Mutating an antibody Fv against a DUF1844 domain-containing protein

The surface covered by the binder consisted of helices and neighbouring loops of a DUF1844 domain-containing protein from an Acidobacteriota bacterium. Leucines and alanines lay there among acidic side chains and arginines. All structures and outcomes here were computed, and none was checked by experiment.

Target sequence: MADQPQITFTLFVLSLAASAEIHLGSLPPPGSDKPQPPNLKAASHLIEVLAMLKDKTSGNLDEDEERRVDSVLYDLRLRFVEASGGEKRVVEP

Starting heavy and light variable domains: VH: EVQLVESGGGLVKPGGSLKLSCAASGFILRSYWMSWVRQTPEKRLEWVATISSNSDKIYYPDSVKGRFTISRDNAKNSLYLQMSSLRSEDTAMYYCARPAGSASPLGFLGYWGQGTSVTVSS VL: EIVLTQSPALMAASPGEKVTITCSVSLSSSDNILFWYQQKSETSPKPWIYGIPNPVSGVPVRFSGSGSGTSYSLTISSMEAEDAATYYCQQERFDSLTFGGGTKLEIK

Residues are numbered sequentially along each chain, not by an antibody scheme. Binder residues are labelled heavy or light. Each mutant was built on and compared with the baseline, the best design up to that point. The starting design had no reliably modelled position on the target, so its residues had no known contacts.

1. The first mutant carried tryptophan in place of light Ile33 (CDR-L1) and serine in place of light Asp95 (CDR-L3). It was inferior by the score and was dropped. Its pose was also uncertain, leaving no contacts to explain the decline.

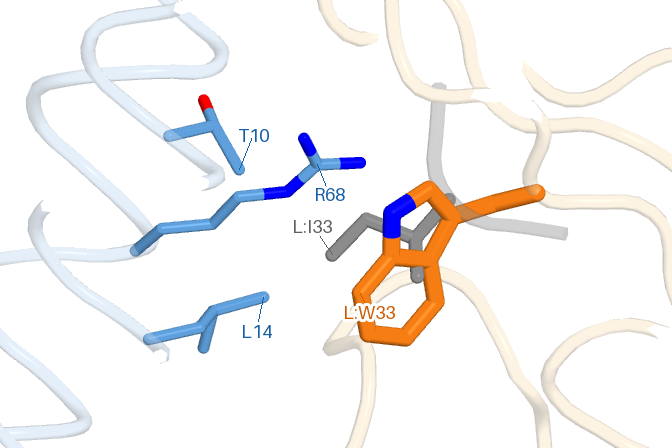
Tryptophan in place of light Ile33 near target Thr10, Leu14 and Arg68, with the old side chain gray, the new one orange and target residues blue. Throughout, dashed lines are the polar contacts of just the one model drawn; the text follows the consensus of the predictions, so the two can differ.

2. The heavy chain received phenylalanine in place of Tyr32 (CDR-H1), isoleucine in place of Ser53 (CDR-H2) and glycine in place of Ser104 (CDR-H3). Predicted affinity was about the same, and the baseline stayed. Each mutation removed a hydroxyl, but without a dependable pose their effects could not be traced.

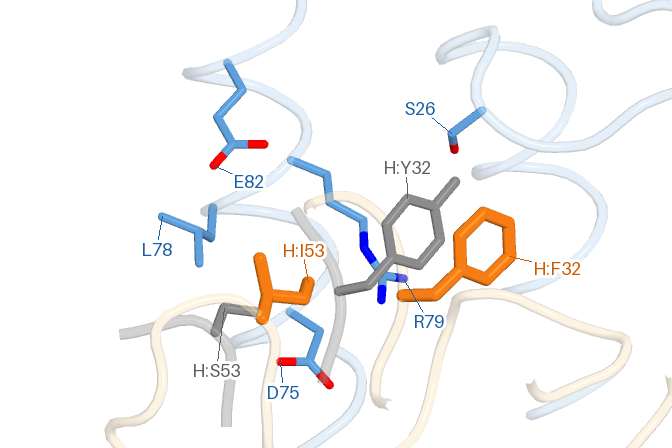
Isoleucine in place of heavy Ser53 and phenylalanine in place of heavy Tyr32, with target Ser26, Asp75, Arg79 and Glu82.

3. Methionine in place of heavy Gly101 (CDR-H3) came with serine in place of light Ile52 (CDR-L2) and glutamine in place of light Asp95. The score hardly moved, so none was kept. The model still could not settle where the antibody sat.

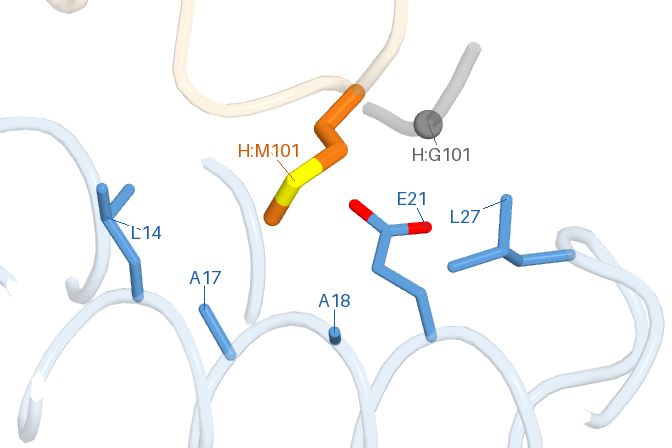
Methionine in place of heavy Gly101, with target Leu14, Ala17, Ala18, Glu21 and Leu27.

4. This mutant had arginine in place of both heavy Ser53 and light Ser30 (CDR-L1), plus glutamine in place of light Arg93 (CDR-L3). It scored level with the baseline and was set aside. Arginine can pair with acidic residues, but no trustworthy pose emerged to show such pairing.

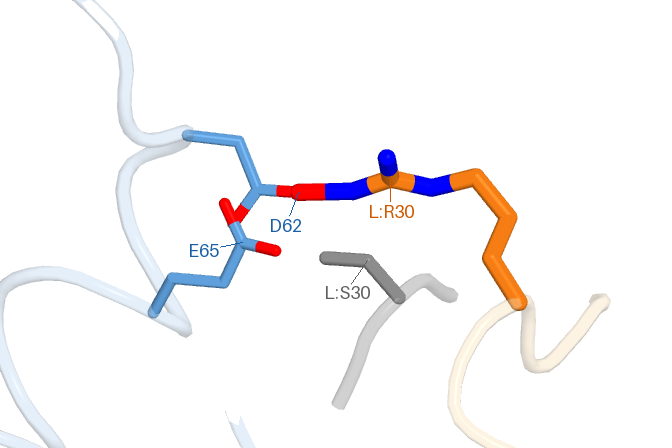
Arginine in place of light Ser30, with target Asp62 and Glu65.

5. Arginine in place of light Asp31 (CDR-L1) reversed a charge, while tryptophan in place of light Phe94 (CDR-L3) enlarged a ring. The pair was expected to reduce affinity and was discarded. Docking remained ambiguous, so the cause was unclear.

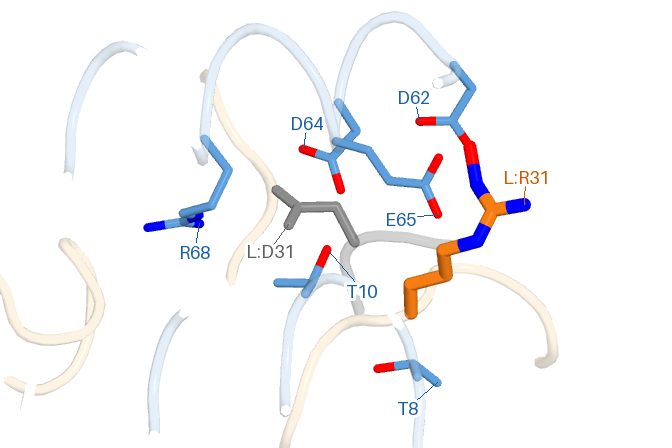
Arginine in place of light Asp31, with target Thr10, Asp62, Asp64, Glu65 and Arg68.

6. Histidine was put in place of light Ser57 in CDR-L2. The mutant was far superior by the score and became the baseline. The antibody now had a confident pose, in which the histidine hydrogen-bonded to the backbone of target Gly31 and lay against target Gly31, Ser32 and Asp33. Longer than serine, and offering both a flat ring and polar nitrogens, it probably anchored this loop.

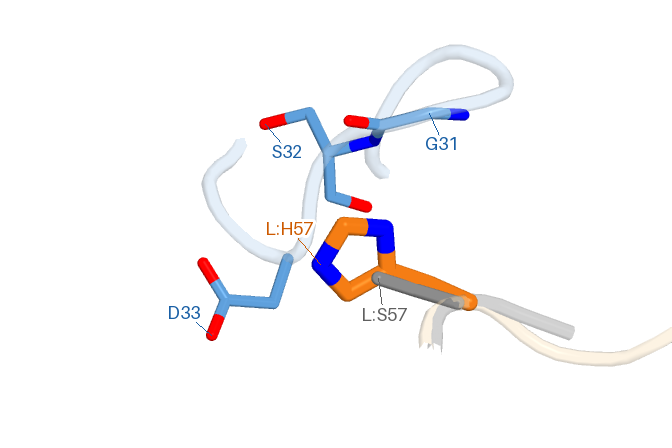
Histidine in place of light Ser57, with target Gly31, Ser32 and Asp33.

7. Three mutations came together: glycine in place of heavy Ser102, tyrosine in place of heavy Phe108 (both CDR-H3), and serine in place of light His57, which held the target loop. Heavy Ser102 had hydrogen-bonded to target Glu21, Ser26 and Arg79, whereas heavy Phe108 had no lasting contact. Predicted affinity fell, and the baseline stood. The glycine retained only a backbone bond to target Glu21, the restored serine merely grazed the loop, and the tyrosine found no partner. Light Ser30 also lost its packing against target Glu65. Weakening either anchor could have caused the decline.

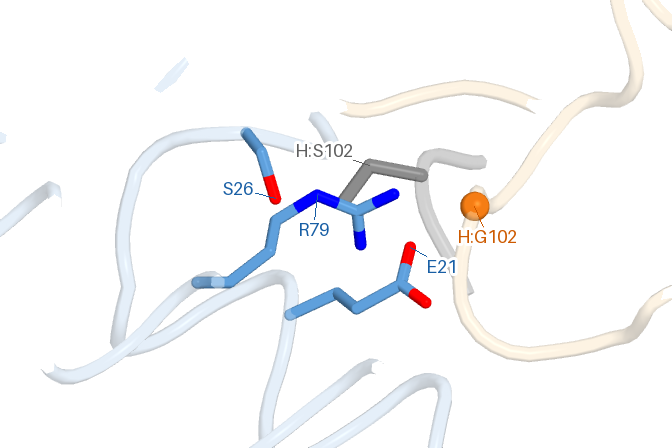
Glycine in place of heavy Ser102, with target Glu21, Ser26 and Arg79.

8. Tryptophan went in place of heavy Asn54 (CDR-H2), which had only brushed target Tyr74. This proved inferior by the score and was not retained. The pose became uncertain again, perhaps because the bulky ring did not fit at this edge of the interface.

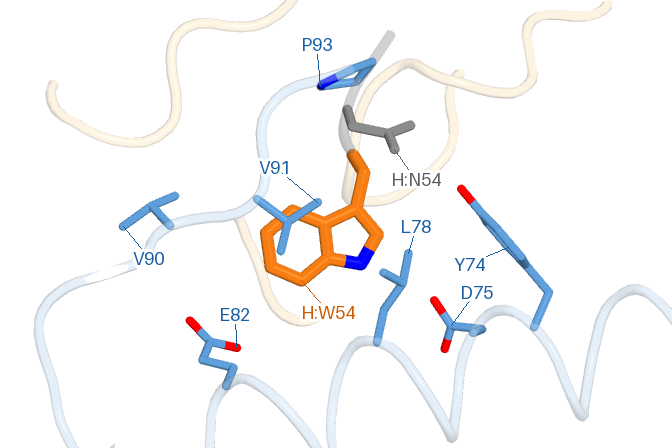
Tryptophan in place of heavy Asn54, with target Tyr74, Asp75, Leu78 and Glu82.

9. The heavy chain took arginine in place of Lys57 (CDR-H2) and alanine in place of Ser104. The lysine had marginal contact with target Ser71, as did the serine with target Leu14, Glu21 and Val72. The combination was expected to enhance affinity, and both mutations were carried forward. The arginine hydrogen-bonded to target Ser71, rested against target Tyr74 and formed a salt bridge with target Asp75, while the alanine's backbone bonded to target Glu21. Arginine's broad charged tip may have reached more partners, and alanine may have suited its largely nonpolar surroundings.

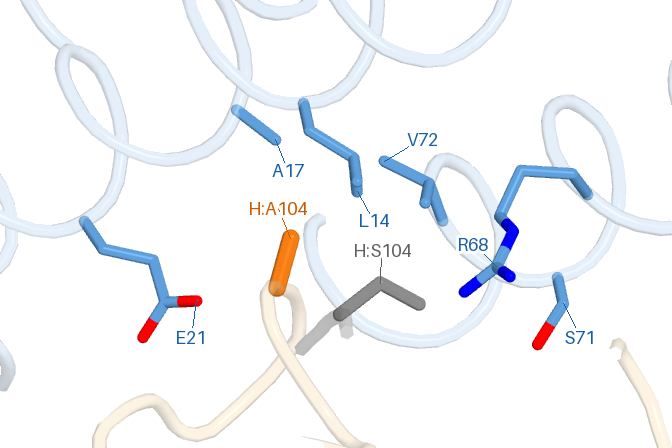
Alanine in place of heavy Ser104, with target Leu14, Ala17, Glu21 and Val72.

10. This mutant combined arginine in place of heavy Trp33 (CDR-H1), aspartate in place of heavy Ser53 and serine in place of light Asp31. The tryptophan had packed against and hydrogen-bonded to target Asp75, and heavy Ser53 had bonded to target Arg79. Light Asp31 had engaged target Thr10 and Asp64 and formed a salt bridge with target Arg68. The score worsened, and all three were rejected. New salt bridges joined heavy Arg33 to target Asp75 and heavy Asp53 to target Arg79, but the new aspartate also sat near the like-charged target Glu82. Heavy Arg57 lost its own bridge, and light Ser31 kept only packing against target Asp64. Repulsion and lost pairings plausibly outweighed the gains.

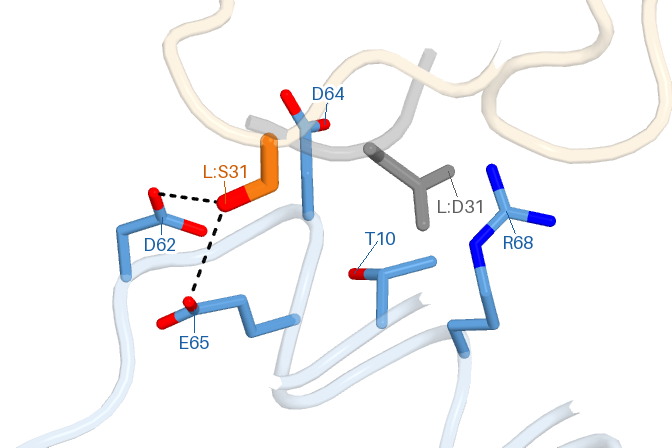
Serine in place of light Asp31, with target Thr10, Asp64 and Arg68.

11. CDR-H1 was given serine in place of heavy Arg30, which formed salt bridges with target Glu82 and Glu87, and tyrosine in place of heavy Trp33, a partner of target Asp75. Expected affinity was essentially unchanged, and the baseline remained. The tyrosine reproduced the tryptophan's bond and packing, while the serine gave up the bridges. Either those contributed little, or new contacts elsewhere, with target Val91 and Asp3, compensated.

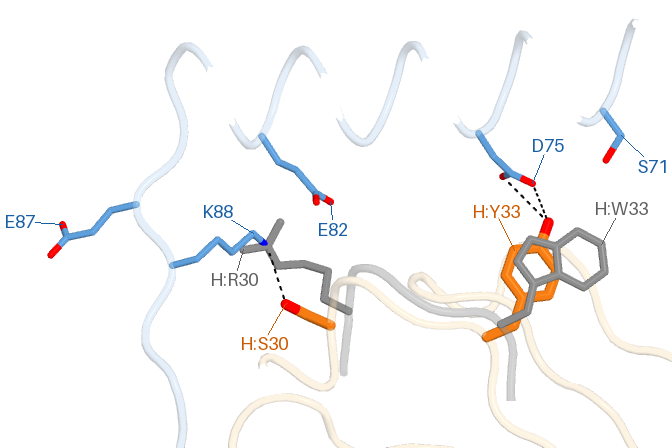
Serine in place of heavy Arg30 and tyrosine in place of heavy Trp33, with target Asp75, Glu82 and Glu87.

12. Tyrosine was introduced in place of both heavy Ser31 (CDR-H1) and heavy Ala100 (CDR-H3). The serine had bonded to target Glu82 and, through its backbone, to target Arg79; the alanine had skimmed target Ser26 and Leu27. The mutant was inferior by the score and went no further. Heavy Tyr100 packed against target Leu27, but heavy Tyr31 leaned on target Arg79 and Glu82 without the hydrogen bonds. Heavy Ser102 also lost its hold on target Arg79, suggesting that disruption around this arginine was costly.

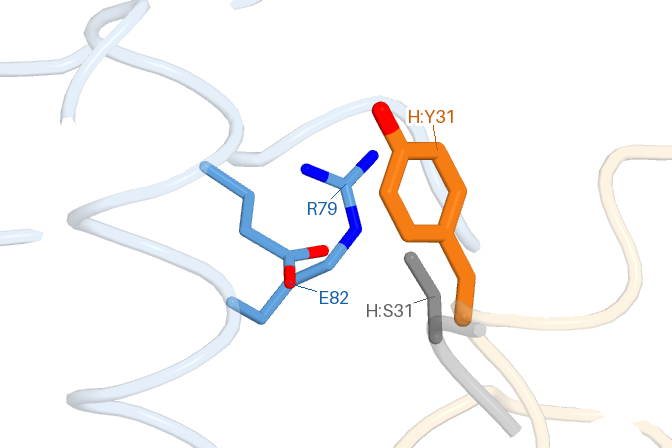
Tyrosine in place of heavy Ser31, with target Arg79 and Glu82.

13. Threonine in place of heavy Ile28 (CDR-H1) accompanied phenylalanine in place of heavy Pro105 (CDR-H3). Neither original residue touched the target consistently. Predicted affinity rose, making this the baseline. The phenylalanine packed against target Leu14, and heavy Ala104 settled onto target Ala17 and Ala18. Light Ser29 gained a bond to target Asp64, while heavy Ser102 lost one to target Ser26. Better cover of the hydrophobic patch was the likely benefit, although the threonine, still without contacts, was not tested separately.

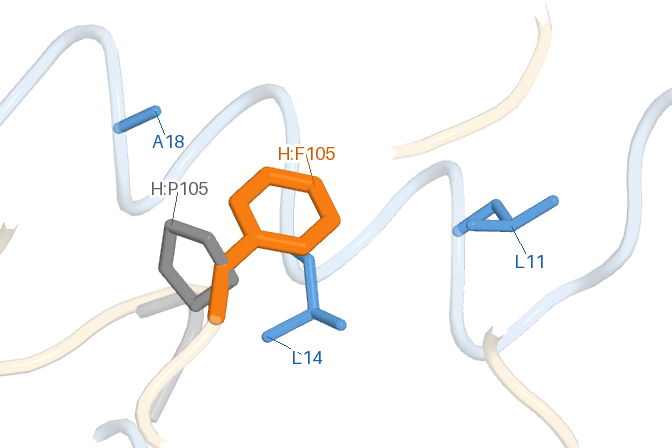
Phenylalanine in place of heavy Pro105, with target Leu11, Leu14 and Ala18.

14. Tyrosine in place of heavy Ser31 was now tried alone, with the serine still bonding to target Arg79 and Glu82. It was expected to reduce affinity sharply and was discarded. The tyrosine packed against both residues and hydrogen-bonded to target Glu82 and Glu87, yet the backbone bond to target Arg79 vanished again. Heavy Ser53, Asp56 and Trp33 also lost contacts with target Arg79, Tyr74 and Asp75, respectively. The large ring probably pushed the neighbouring loops out of position.

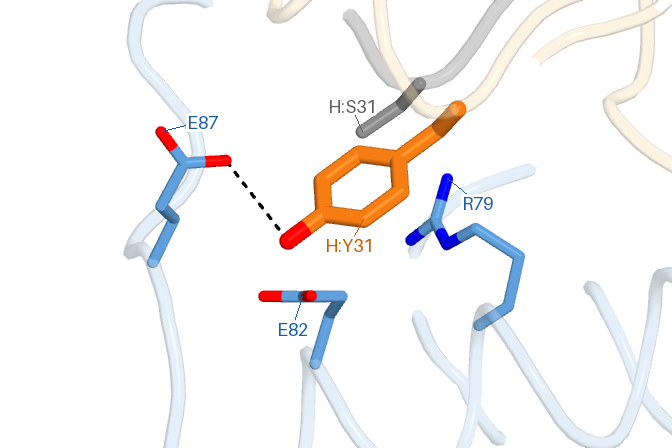
Tyrosine in place of heavy Ser31, with target Arg79, Glu82 and Glu87.

15. Tyrosine went in place of both heavy Ala100 and light Ile33, with serine in place of light Pro53 (CDR-L2). The alanine had scarcely reached target Leu27, the isoleucine had packed against target Thr10 and Leu14, and the proline had no persistent contact. The mutant was superior by the score and was adopted. Heavy Tyr100 lay against target Leu27, and light Ser53 against target Pro5. Light Tyr33 preserved the old packing, extended it to target Leu11 and Arg68, and hydrogen-bonded to that arginine. Heavy Ser102 regained its bond to target Ser26, though heavy Trp33 and light Asp31 lost some packing. Fuller nonpolar contact probably helped, but the credit could not be divided. Tryptophan at light position 33 had featured in an inferior mutant with no reliable pose, so bulk alone was no guarantee.

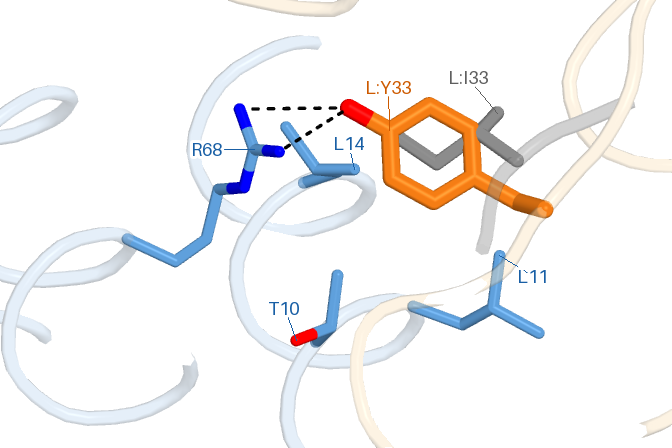
Tyrosine in place of light Ile33, with target Thr10, Leu11, Leu14 and Arg68.

Mutant 15 was the best design overall, far superior to the start by the score and with a confidently predicted interface. It had accumulated heavy Thr28, Arg57, Tyr100, Ala104 and Phe105, and light Tyr33, Ser53 and His57.

Final sequences: VH: EVQLVESGGGLVKPGGSLKLSCAASGFTLRSYWMSWVRQTPEKRLEWVATISSNSDRIYYPDSVKGRFTISRDNAKNSLYLQMSSLRSEDTAMYYCARPYGSAAFLGFLGYWGQGTSVTVSS VL: EIVLTQSPALMAASPGEKVTITCSVSLSSSDNYLFWYQQKSETSPKPWIYGISNPVHGVPVRFSGSGSGTSYSLTISSMEAEDAATYYCQQERFDSLTFGGGTKLEIK

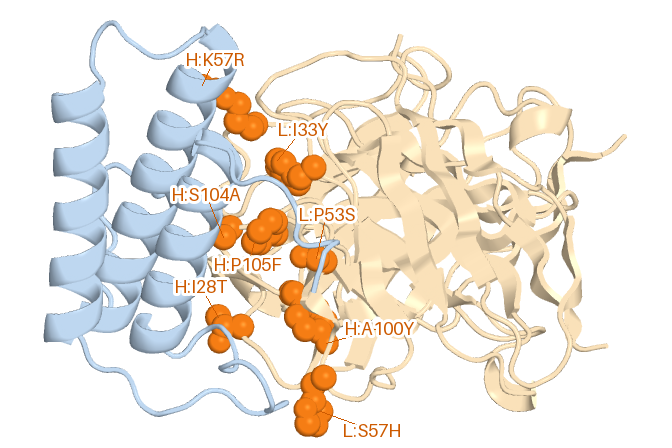
The final complex, with the target pale blue, the binder pale orange and side chains that differ from the start as orange spheres.

The predictions favored histidine at light position 57, against the target's Gly31 to Asp33 loop; this was the only gain traced to a single mutation. They also favored, always in combinations, covering target Leu11, Leu14 and Leu27 with the rings of light Tyr33, heavy Phe105 and heavy Tyr100, with little heavy Ala104 against target Ala17 and Ala18. Arginine at heavy position 57 belonged to an improved mutant, though its contacts were not evident in the final model.

Around target Glu21, Arg79 and Glu82, the preferred designs kept small hydrogen-bonding serines at heavy positions 31, 53 and 102. They paired target Arg68 with acidic light Asp31 and Glu92, and target Asp64 with basic light Arg93. The predictions argued against tyrosine at heavy position 31 and tryptophan at heavy position 54 and, less directly, against placing an acid near target Glu82 or removing the one at light position 31.